# Design review: a minibinder against a bacterial CHRD domain-containing protein

The target was a CHRD domain-containing protein from bacteria, possibly represented here by a single domain.

Target sequence: MLSARRLSSAISMVVAAGLVSTVTAWAEGPRRGHADLNGFGENPTLSSPAFGNLDVKISKDGGSLEYVLTYDGLPTSVLFAHIHLGRPAINGGVMVFLCTNSPAPPGPPVPPPCPQVGGTVSGVLTAADVIGPSTQGVSAGEFAEFIRALRASAAYGNVHTAAFPGGEIRGQVTFRDRHDDD

Starting binder sequence: MASEKFLRAAIRAFEAGDEEKAILYAVLSEYMQIFGVEQPGGTPEQRRRFEEFVEENREDVERVLREA

Predicted starting complex, target first:
Amino acid sequence: MLSARRLSSAISMVVAAGLVSTVTAWAEGPRRGHADLNGFGENPTLSSPAFGNLDVKISKDGGSLEYVLTYDGLPTSVLFAHIHLGRPAINGGVMVFLCTNSPAPPGPPVPPPCPQVGGTVSGVLTAADVIGPSTQGVSAGEFAEFIRALRASAAYGNVHTAAFPGGEIRGQVTFRDRHDDD
Amino acid sequence: MASEKFLRAAIRAFEAGDEEKAILYAVLSEYMQIFGVEQPGGTPEQRRRFEEFVEENREDVERVLREA
């Protein structure tokens, strides 16, 4: 009777301790971020009539991120939109999809479709949505590293089009003080 | 790099008015950048679906990769 109880307790304690440590480390810090997307933010710099906004909100437990991407004035087919790991004026790899119109969308999880010309797309990202970039030290599923990059102003939003498949509108995500994080 | 060859192919296809090919090559450029490295990007299932997508488009992929 005594041996079976002790084995069950030991297994439960190990799992619980590991999960609490990782979530707590990434819950702290500002939770709301914003990017203004335009062609002057691109690399190379573009003159585009389009503009957009990316708003993000990190959950209180640090395990998810809500986003709202709004844009207008894109004159050619919208392909996909992402958050990339890169400083201003430097191109970096994709961390997450925000939306896609690809005939072969990545997934699971499958990103929502991108509005053509203009509109709003929103969603909730978790560890399953983080795809890399491994060559820059972010492995698939590393949500805490994704959040750390965002809070460091090391990430940008980007919308890609048929005319500018490398990106048409772009902006750095920056976070603000926590006194308004409701 | 392979992703850069596909990016150029996408731009050329767009300029030629071939929007279907422009979209295909833009998607291939993006996926090569994400999944085409020695260290896998994405999940094993996502990489398998990428490999299937490349095989479904093998003629276009091989043609673009042969460009100087």

All structures and effects on binding were computed from predictions of the interface, and none was measured.

## The second helix and the target's strands

The first step was Glu30Leu, in the binder's second helix. The glutamate lay against the target's Phe80 and His82, both in strands, and formed a hydrogen bond with the histidine. Here the change lowered predicted binding sharply. The variant could not be placed on the target with any confidence. Leucine cannot hydrogen-bond through its side chain, so the loss of a polar partner for His82 was a likely cause.

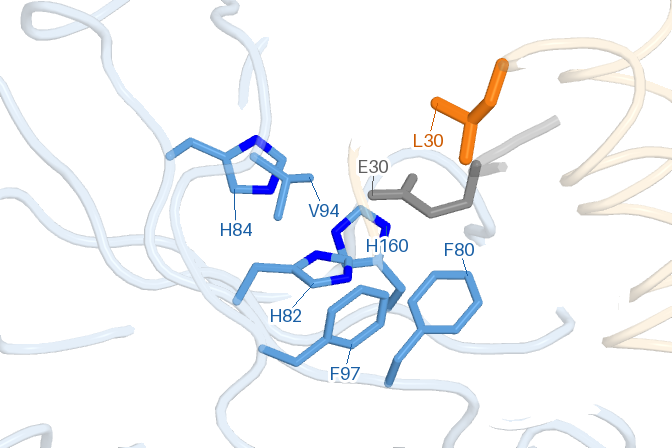
Glu30Leu, overlaid on the earlier design's pose near the target's Phe80 and His82, with the old side chain gray, the new one orange and target residues blue. Dashes in these pictures mark polar contacts in a single prediction; only those that persist from model to model count as bonds in the text.

Ile34Arg replaced a residue one turn along the same helix that nestled among the target's Val94, Phe97 and Ile131. Judged against the running best, still the starting design, it conferred greatly diminished predicted binding. Of that group, the arginine reached only Ile131. The binder also lost its hydrogen bonds from Glu30 to the target's His82 and from Gly42 to the target's Ile131, despite small gains in packing elsewhere. A long, charged side chain probably fitted this hydrophobic patch poorly.

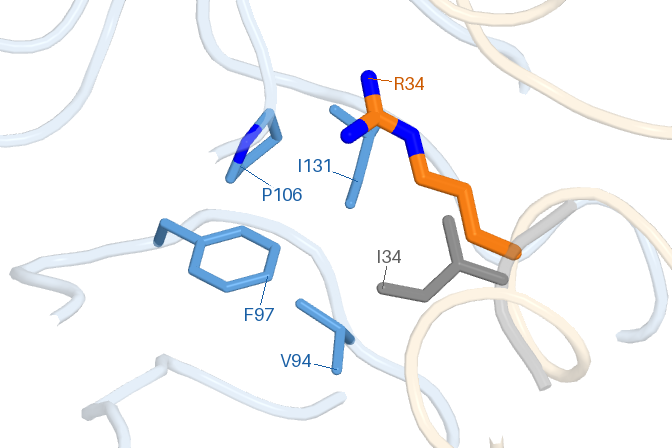
Ile34Arg beside the target's Val94, Phe97 and Ile131.

Tyr31Pro removed a binder tyrosine that hydrogen-bonded to the backbone of Ala104, in a proline-rich target loop. In its presence, modelled binding appeared much diminished. The proline made no lasting contact, and the binder shifted, losing its links to the target's His82, Val94 and Ile131 backbone. Proline lacks the amide hydrogen that a helix needs, so distortion of the helix may have mattered more than the missing tyrosine.

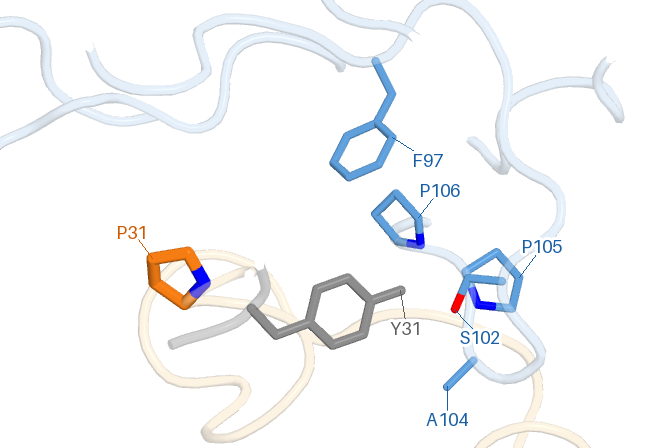
Tyr31Pro near the target's Phe97 and the loop from Ser102 to Pro106.

Ala26Tyr enlarged a second-helix residue that only grazed the target's Leu79, Phe80 and Pro165. Here the change lowered predicted binding by a wide margin. The tyrosine rested against Leu79 and Pro165, so the loss came in spite of fuller contact. One plausible reading was that the space suited a methyl group and a ring crowded it.

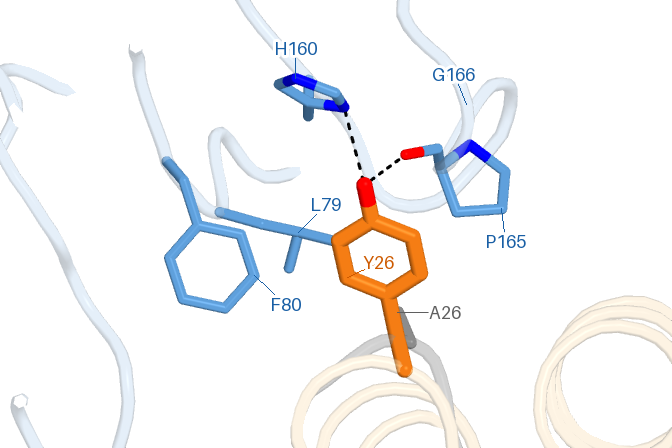
Ala26Tyr among the target's Leu79, Phe80, His160 and Pro165.

## The first helix and the loop around Pro165

Phe14Glu changed a residue in the binder's first helix whose ring spanned the target's Thr76, Ala162 and Ala163. Judged against the running best, it conferred far weaker predicted binding. The glutamate kept only the contact with Ala162. The site probably needed the broad, nonpolar face of the ring, which a flexible acid could not supply.

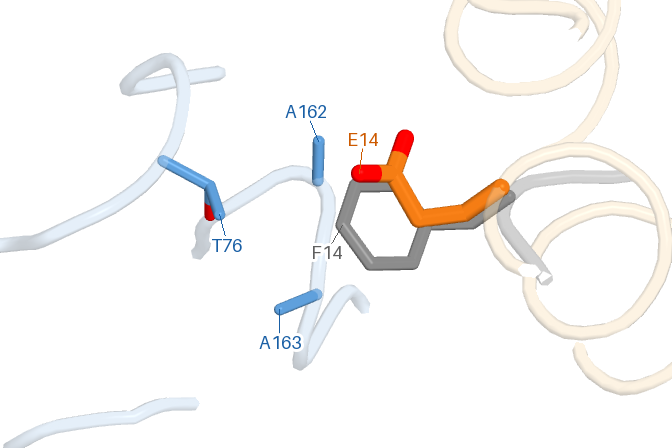
Phe14Glu beside the target's Thr76, Ala162 and Ala163.

Leu7Lys altered a binder leucine that leaned on the target's Pro165. With the lysine present, modelled binding appeared essentially unaffected, and the change was not kept. The new side chain merely brushed Pro165 and Gly166. The leucine's contact therefore seemed dispensable, and a flexible lysine could presumably turn its charge toward solvent.

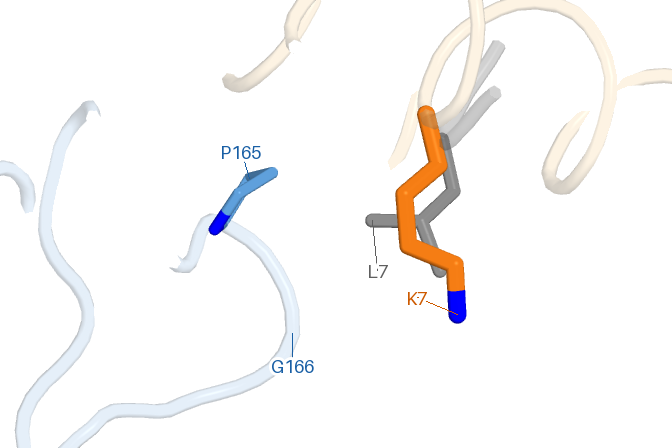
Leu7Lys near the target's Pro165 and Gly166.

Ala10Val added bulk to a first-helix residue that had only slight contact with the target's Pro165. Here the change lowered predicted binding substantially. The valine pressed against Pro165, and the binder's Ala26 settled against the target's Leu79, so the contacts alone did not explain the loss. Valine's branching may have been awkward in a tight space, and it also suits a helix less well than alanine does.

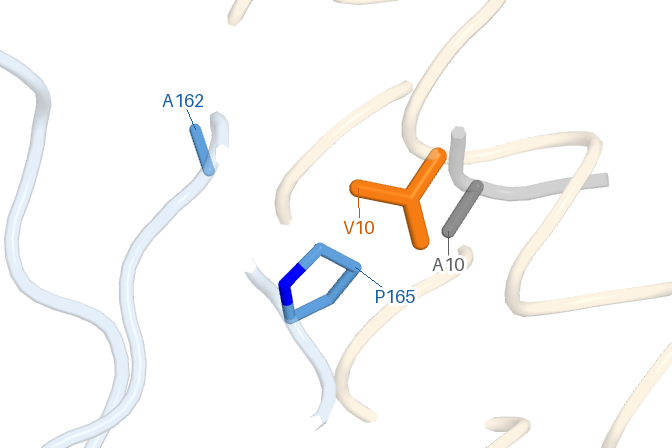
Ala10Val beside the target's Ala162 and Pro165.

Leu7Trp returned to the binder leucine resting on the target's Pro165. Judged against the running best, it conferred markedly diminished predicted binding. The tryptophan still lay on Pro165, and no lost contact accounted for the result. Since lysine had been tolerated, the size and rigidity of the indole ring were the likelier problem.

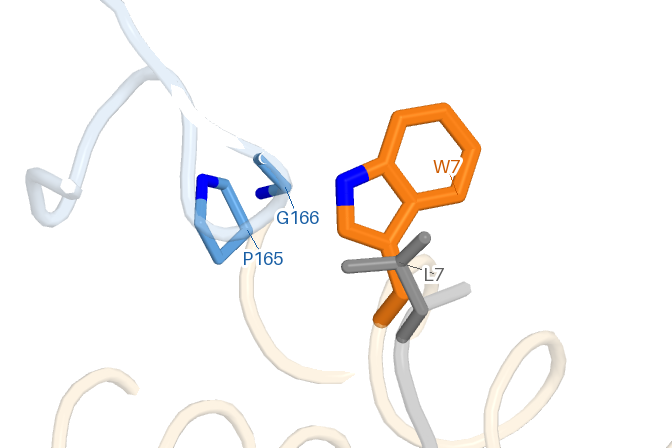
Leu7Trp near the target's Pro165 and Gly166.

## The surface around His82, Phe97 and Leu79

Glu30Asp shortened the binder acid that touched the target's Phe80 and His82 and hydrogen-bonded to the latter. In its presence, predicted binding appeared enhanced, and this variant became the running best. The aspartate kept the hydrogen bond and the contact with Phe80, though it no longer lay against His82, while the binder's Tyr31 gained contact with the target's Pro106. The shorter side chain may have held the same bond with less flexibility, or let the helix seat more comfortably. Together with the leucine result, this pointed to a need for a carboxylate at this position.

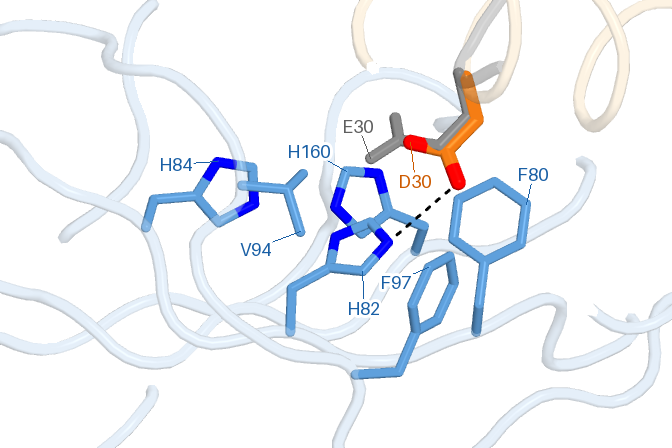
Glu30Asp among the target's Phe80, His82, His84 and His160.

Ile34Leu, made with Asp30 now in place, swapped the binder residue lodged among the target's Val94, Phe97 and Ile131 for its isomer. Here the change lowered predicted binding steeply. The leucine touched the same residues, but a hydrogen bond that the running best made from Tyr31 to the target's Ser102 disappeared. That seemed too little to explain so large a drop. The patch may have been sensitive to isoleucine's exact shape, with hydrophobicity alone being insufficient.

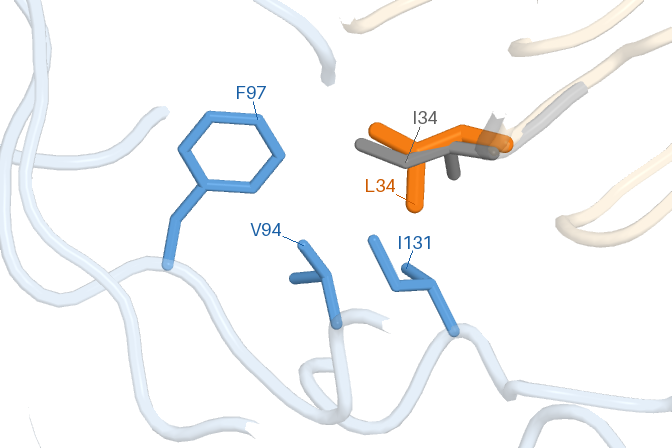
Ile34Leu beside the target's Val94, Phe97 and Ile131.

Ile23Met changed a second-helix residue that sat against the target's Leu79. Judged against the running best, it conferred no real change in predicted binding and was left behind. The methionine retained Leu79 and extended to the target's Asn101 and Pro103, while the binder's Ala26 met the target's Phe80. However, the binder's Glu19 and Tyr31 lost their hydrogen bonds to the target's Ser77 and Ser102, respectively. The gains and losses may have cancelled, or neither may have counted for much.

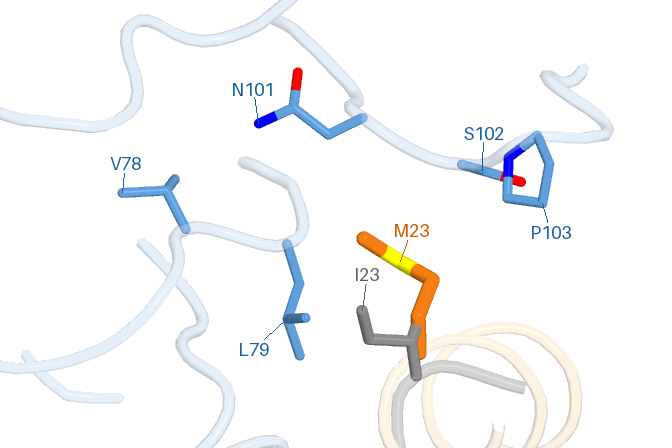
Ile23Met near the target's Leu79, Asn101 and Pro103.

## The binder's loop and the target's Ile131

Gly42Ala added a methyl group in the loop between the binder's second and third helices, where the glycine formed a backbone-to-backbone hydrogen bond with the target's Ile131. In its presence, modelled binding appeared severely diminished. The alanine held no stable contact and the pose moved. The binder's Gln39 left the target's Thr135, although its Tyr31 gained packing against the target's Ala104. Glycine can adopt backbone angles that other residues disfavor, and the bond to Ile131 probably depended on that freedom or on the absence of a side chain.

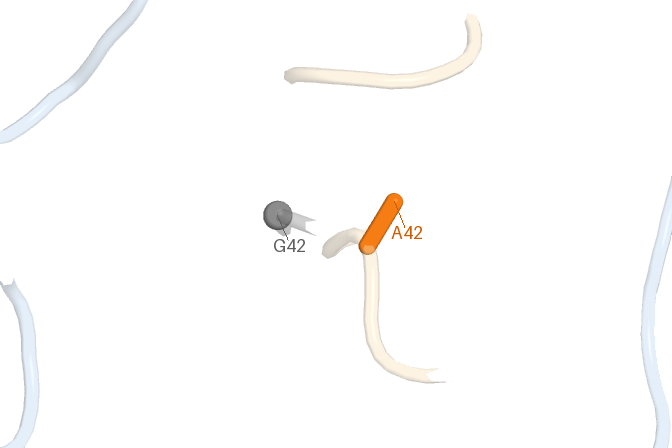
Gly42Ala, with the earlier binder overlaid on the variant's pose and no target residue near enough to be drawn.

## Helical contacts with the target's loops

Glu19Met replaced an acid near the start of the binder's second helix that hydrogen-bonded to the target's Ser77. Here the change kept predicted binding steady and was not adopted. The methionine only skimmed Ser77 and the target's Ala162. The hydrogen bond seemed to contribute little, as is common when water can readily replace such a bond.

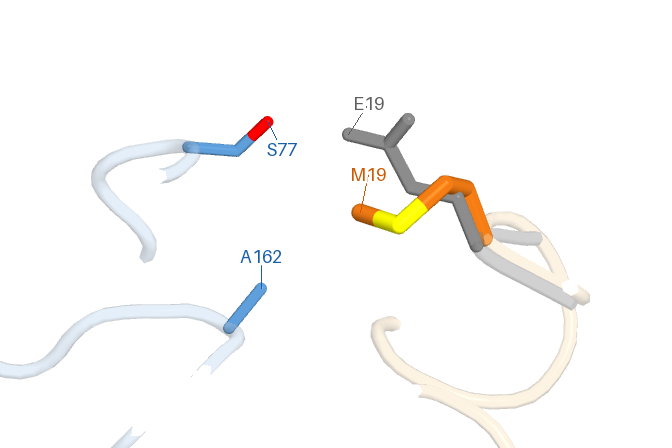
Glu19Met near the target's Ser77 and Ala162.

Phe14Leu put a smaller hydrophobic residue in place of the binder ring that covered the target's Thr76, Ala162 and Ala163. Judged against the running best, it conferred much poorer predicted binding. The leucine kept the alanines but missed Thr76, and the binder's Gln39 lost touch with the target's Thr135. Glutamate had also missed Thr76, suggesting that the ring's reach and flat shape mattered along with its nonpolar character.

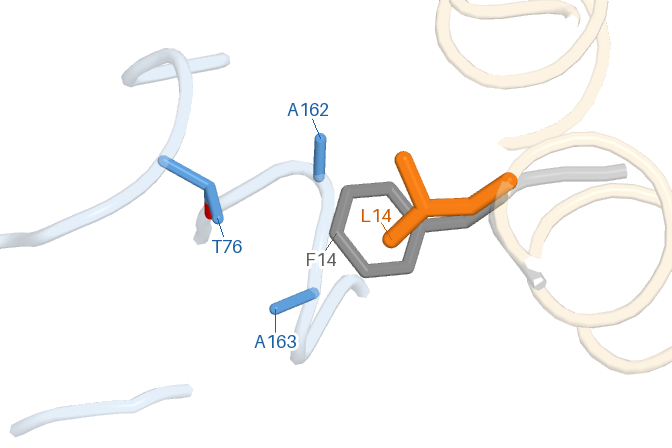
Phe14Leu beside the target's Thr76, Ala162 and Ala163.

Tyr31Asp replaced a binder tyrosine that, in the running best, hydrogen-bonded to the target's Ser102 and Ala104 backbone and lay against Pro106. In its presence, modelled binding appeared about the same, and the tyrosine stayed. The aspartate made no persistent contact with the target, so the tyrosine's interactions seemed expendable. This supported the idea that proline had done its damage through the helix backbone, although that earlier change was made before Asp30 was introduced.

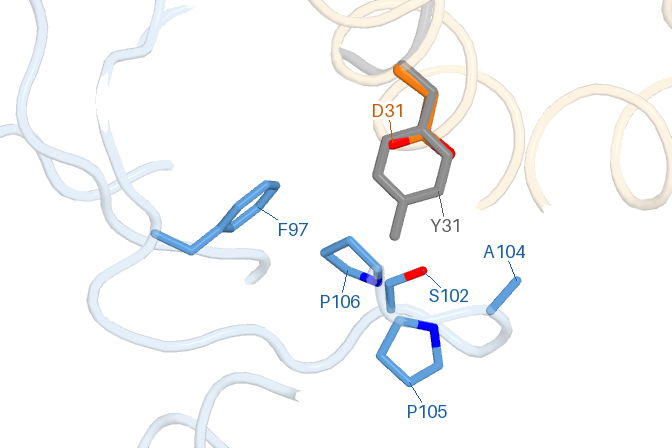
Tyr31Asp near the target's Ser102, Ala104 and Pro106.

## The gap between Phe80 and Pro165

Ala26Met placed a long, flexible side chain where the binder's alanine lightly touched the target's Leu79, Phe80 and Pro165. Here the change lowered predicted binding heavily. The methionine engaged those residues and the target's His160, while the binder's Tyr31 came away from the target's Pro106. As with tyrosine, more local contact accompanied a poorer design. Both results suggested that bulk here kept the helix from seating properly.

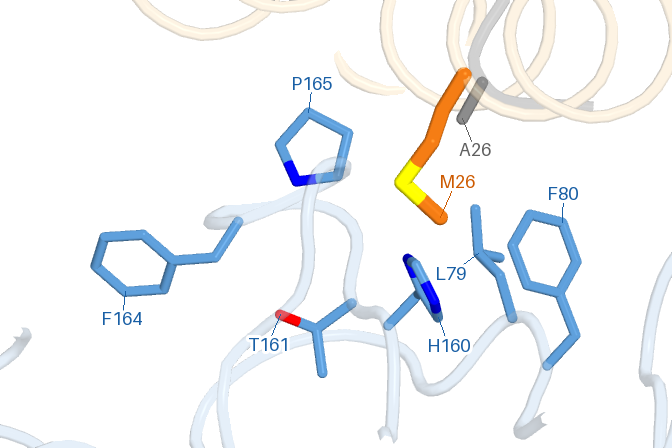
Ala26Met among the target's Leu79, Phe80, His160 and Pro165.

## The binder's loop along Ile131 to Thr135

Pro40Lys changed a binder loop residue that had only glancing contact with the target's Ser134. Judged against the running best, it conferred improved predicted binding and was carried forward alongside Asp30. The lysine hydrogen-bonded through its backbone to Ser134 and lay against the target's Thr135. Next to it, the binder's Glu38 gained a backbone hydrogen bond to Thr135. The binder's Gln39 traded its packing against Thr135 for contact with the target's Gly93 and a hydrogen bond to the Val94 backbone.

Removing proline freed an amide hydrogen and relaxed the backbone, which probably let the two loops pair more closely. No other residue was tried here, so any benefit specific to lysine remained uncertain.

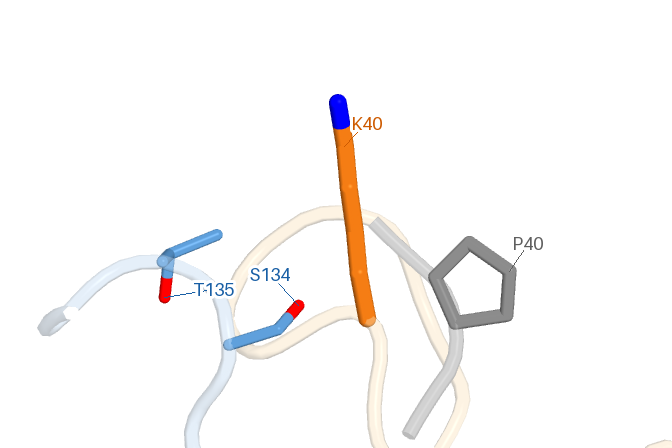
Pro40Lys beside the target's Ser134 and Thr135.

Gly42Phe put an aromatic side chain on the binder glycine whose backbone bonded to that of the target's Ile131. In its presence, modelled binding appeared greatly diminished. The phenylalanine found no consistent contact, and the interactions that the binder's Glu38 and Gln39 had just gained were lost. With both a small and a large substitute faring badly, the loop's geometry most likely required glycine.

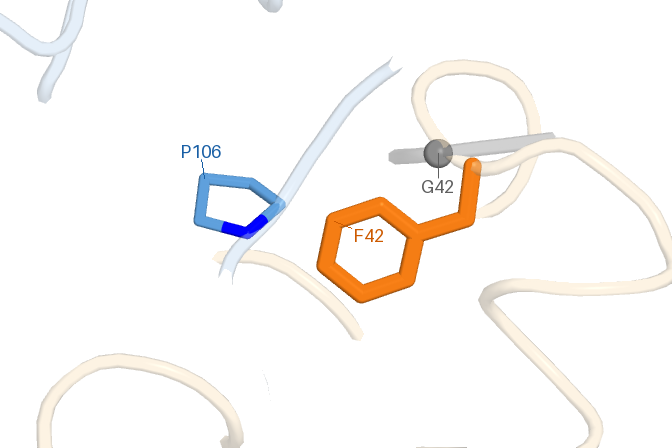
Gly42Phe near the target's Pro106, with the earlier binder overlaid on the variant's pose.

## The resulting interface

The best design overall carried Glu30Asp and Pro40Lys. Its predicted binding was far better than that of the starting design, and its interface was modelled with confidence.

Final binder sequence: MASEKFLRAAIRAFEAGDEEKAILYAVLSDYMQIFGVEQKGGTPEQRRRFEEFVEENREDVERVLREA

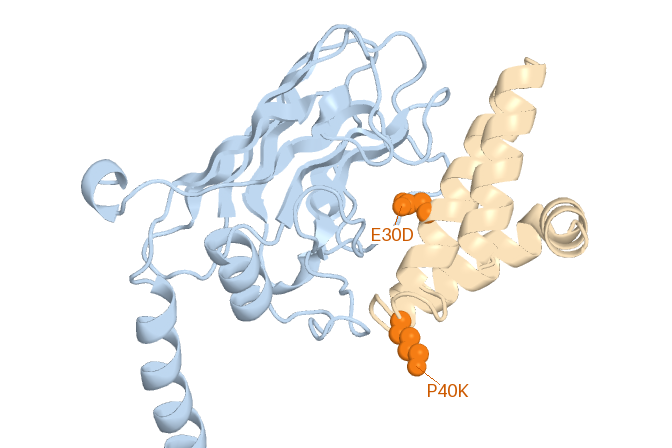
The whole final complex, with the target pale blue, the binder pale orange and the changed side chains, Asp30 and Lys40, as orange spheres.

The predictions favored a binder anchored by a short acid at position 30, facing the target's His82 and Phe80. On either side, they favored isoleucine at 34 for the target's Val94, Phe97 and Ile131, and phenylalanine at 14 to span the target's Thr76, Ala162 and Ala163. Even leucine was a poor substitute at both hydrophobic positions. In the binder's loop, they favored backbone pairing with the target's Ile131, Ser134 and Thr135, supported by glycine at 42 and lysine in place of proline at 40.

Binder positions 7, 19, 23 and 31 each tolerated a substitution without a predicted gain. The third helix met the target's Ala104 to Pro108 through Glu45, Gln46, Arg49 and Phe53, but these were never changed, so their importance was untested.

The changes to avoid, according to the predictions, were bulk beyond alanine at binder positions 10 and 26, tryptophan at 7, proline at 31, a side chain at 42, a charge at 14 or 34, and loss of the acid at 30. Overall, the predictions favored a close fit and well-placed hydrogen bonds over extra side-chain contact.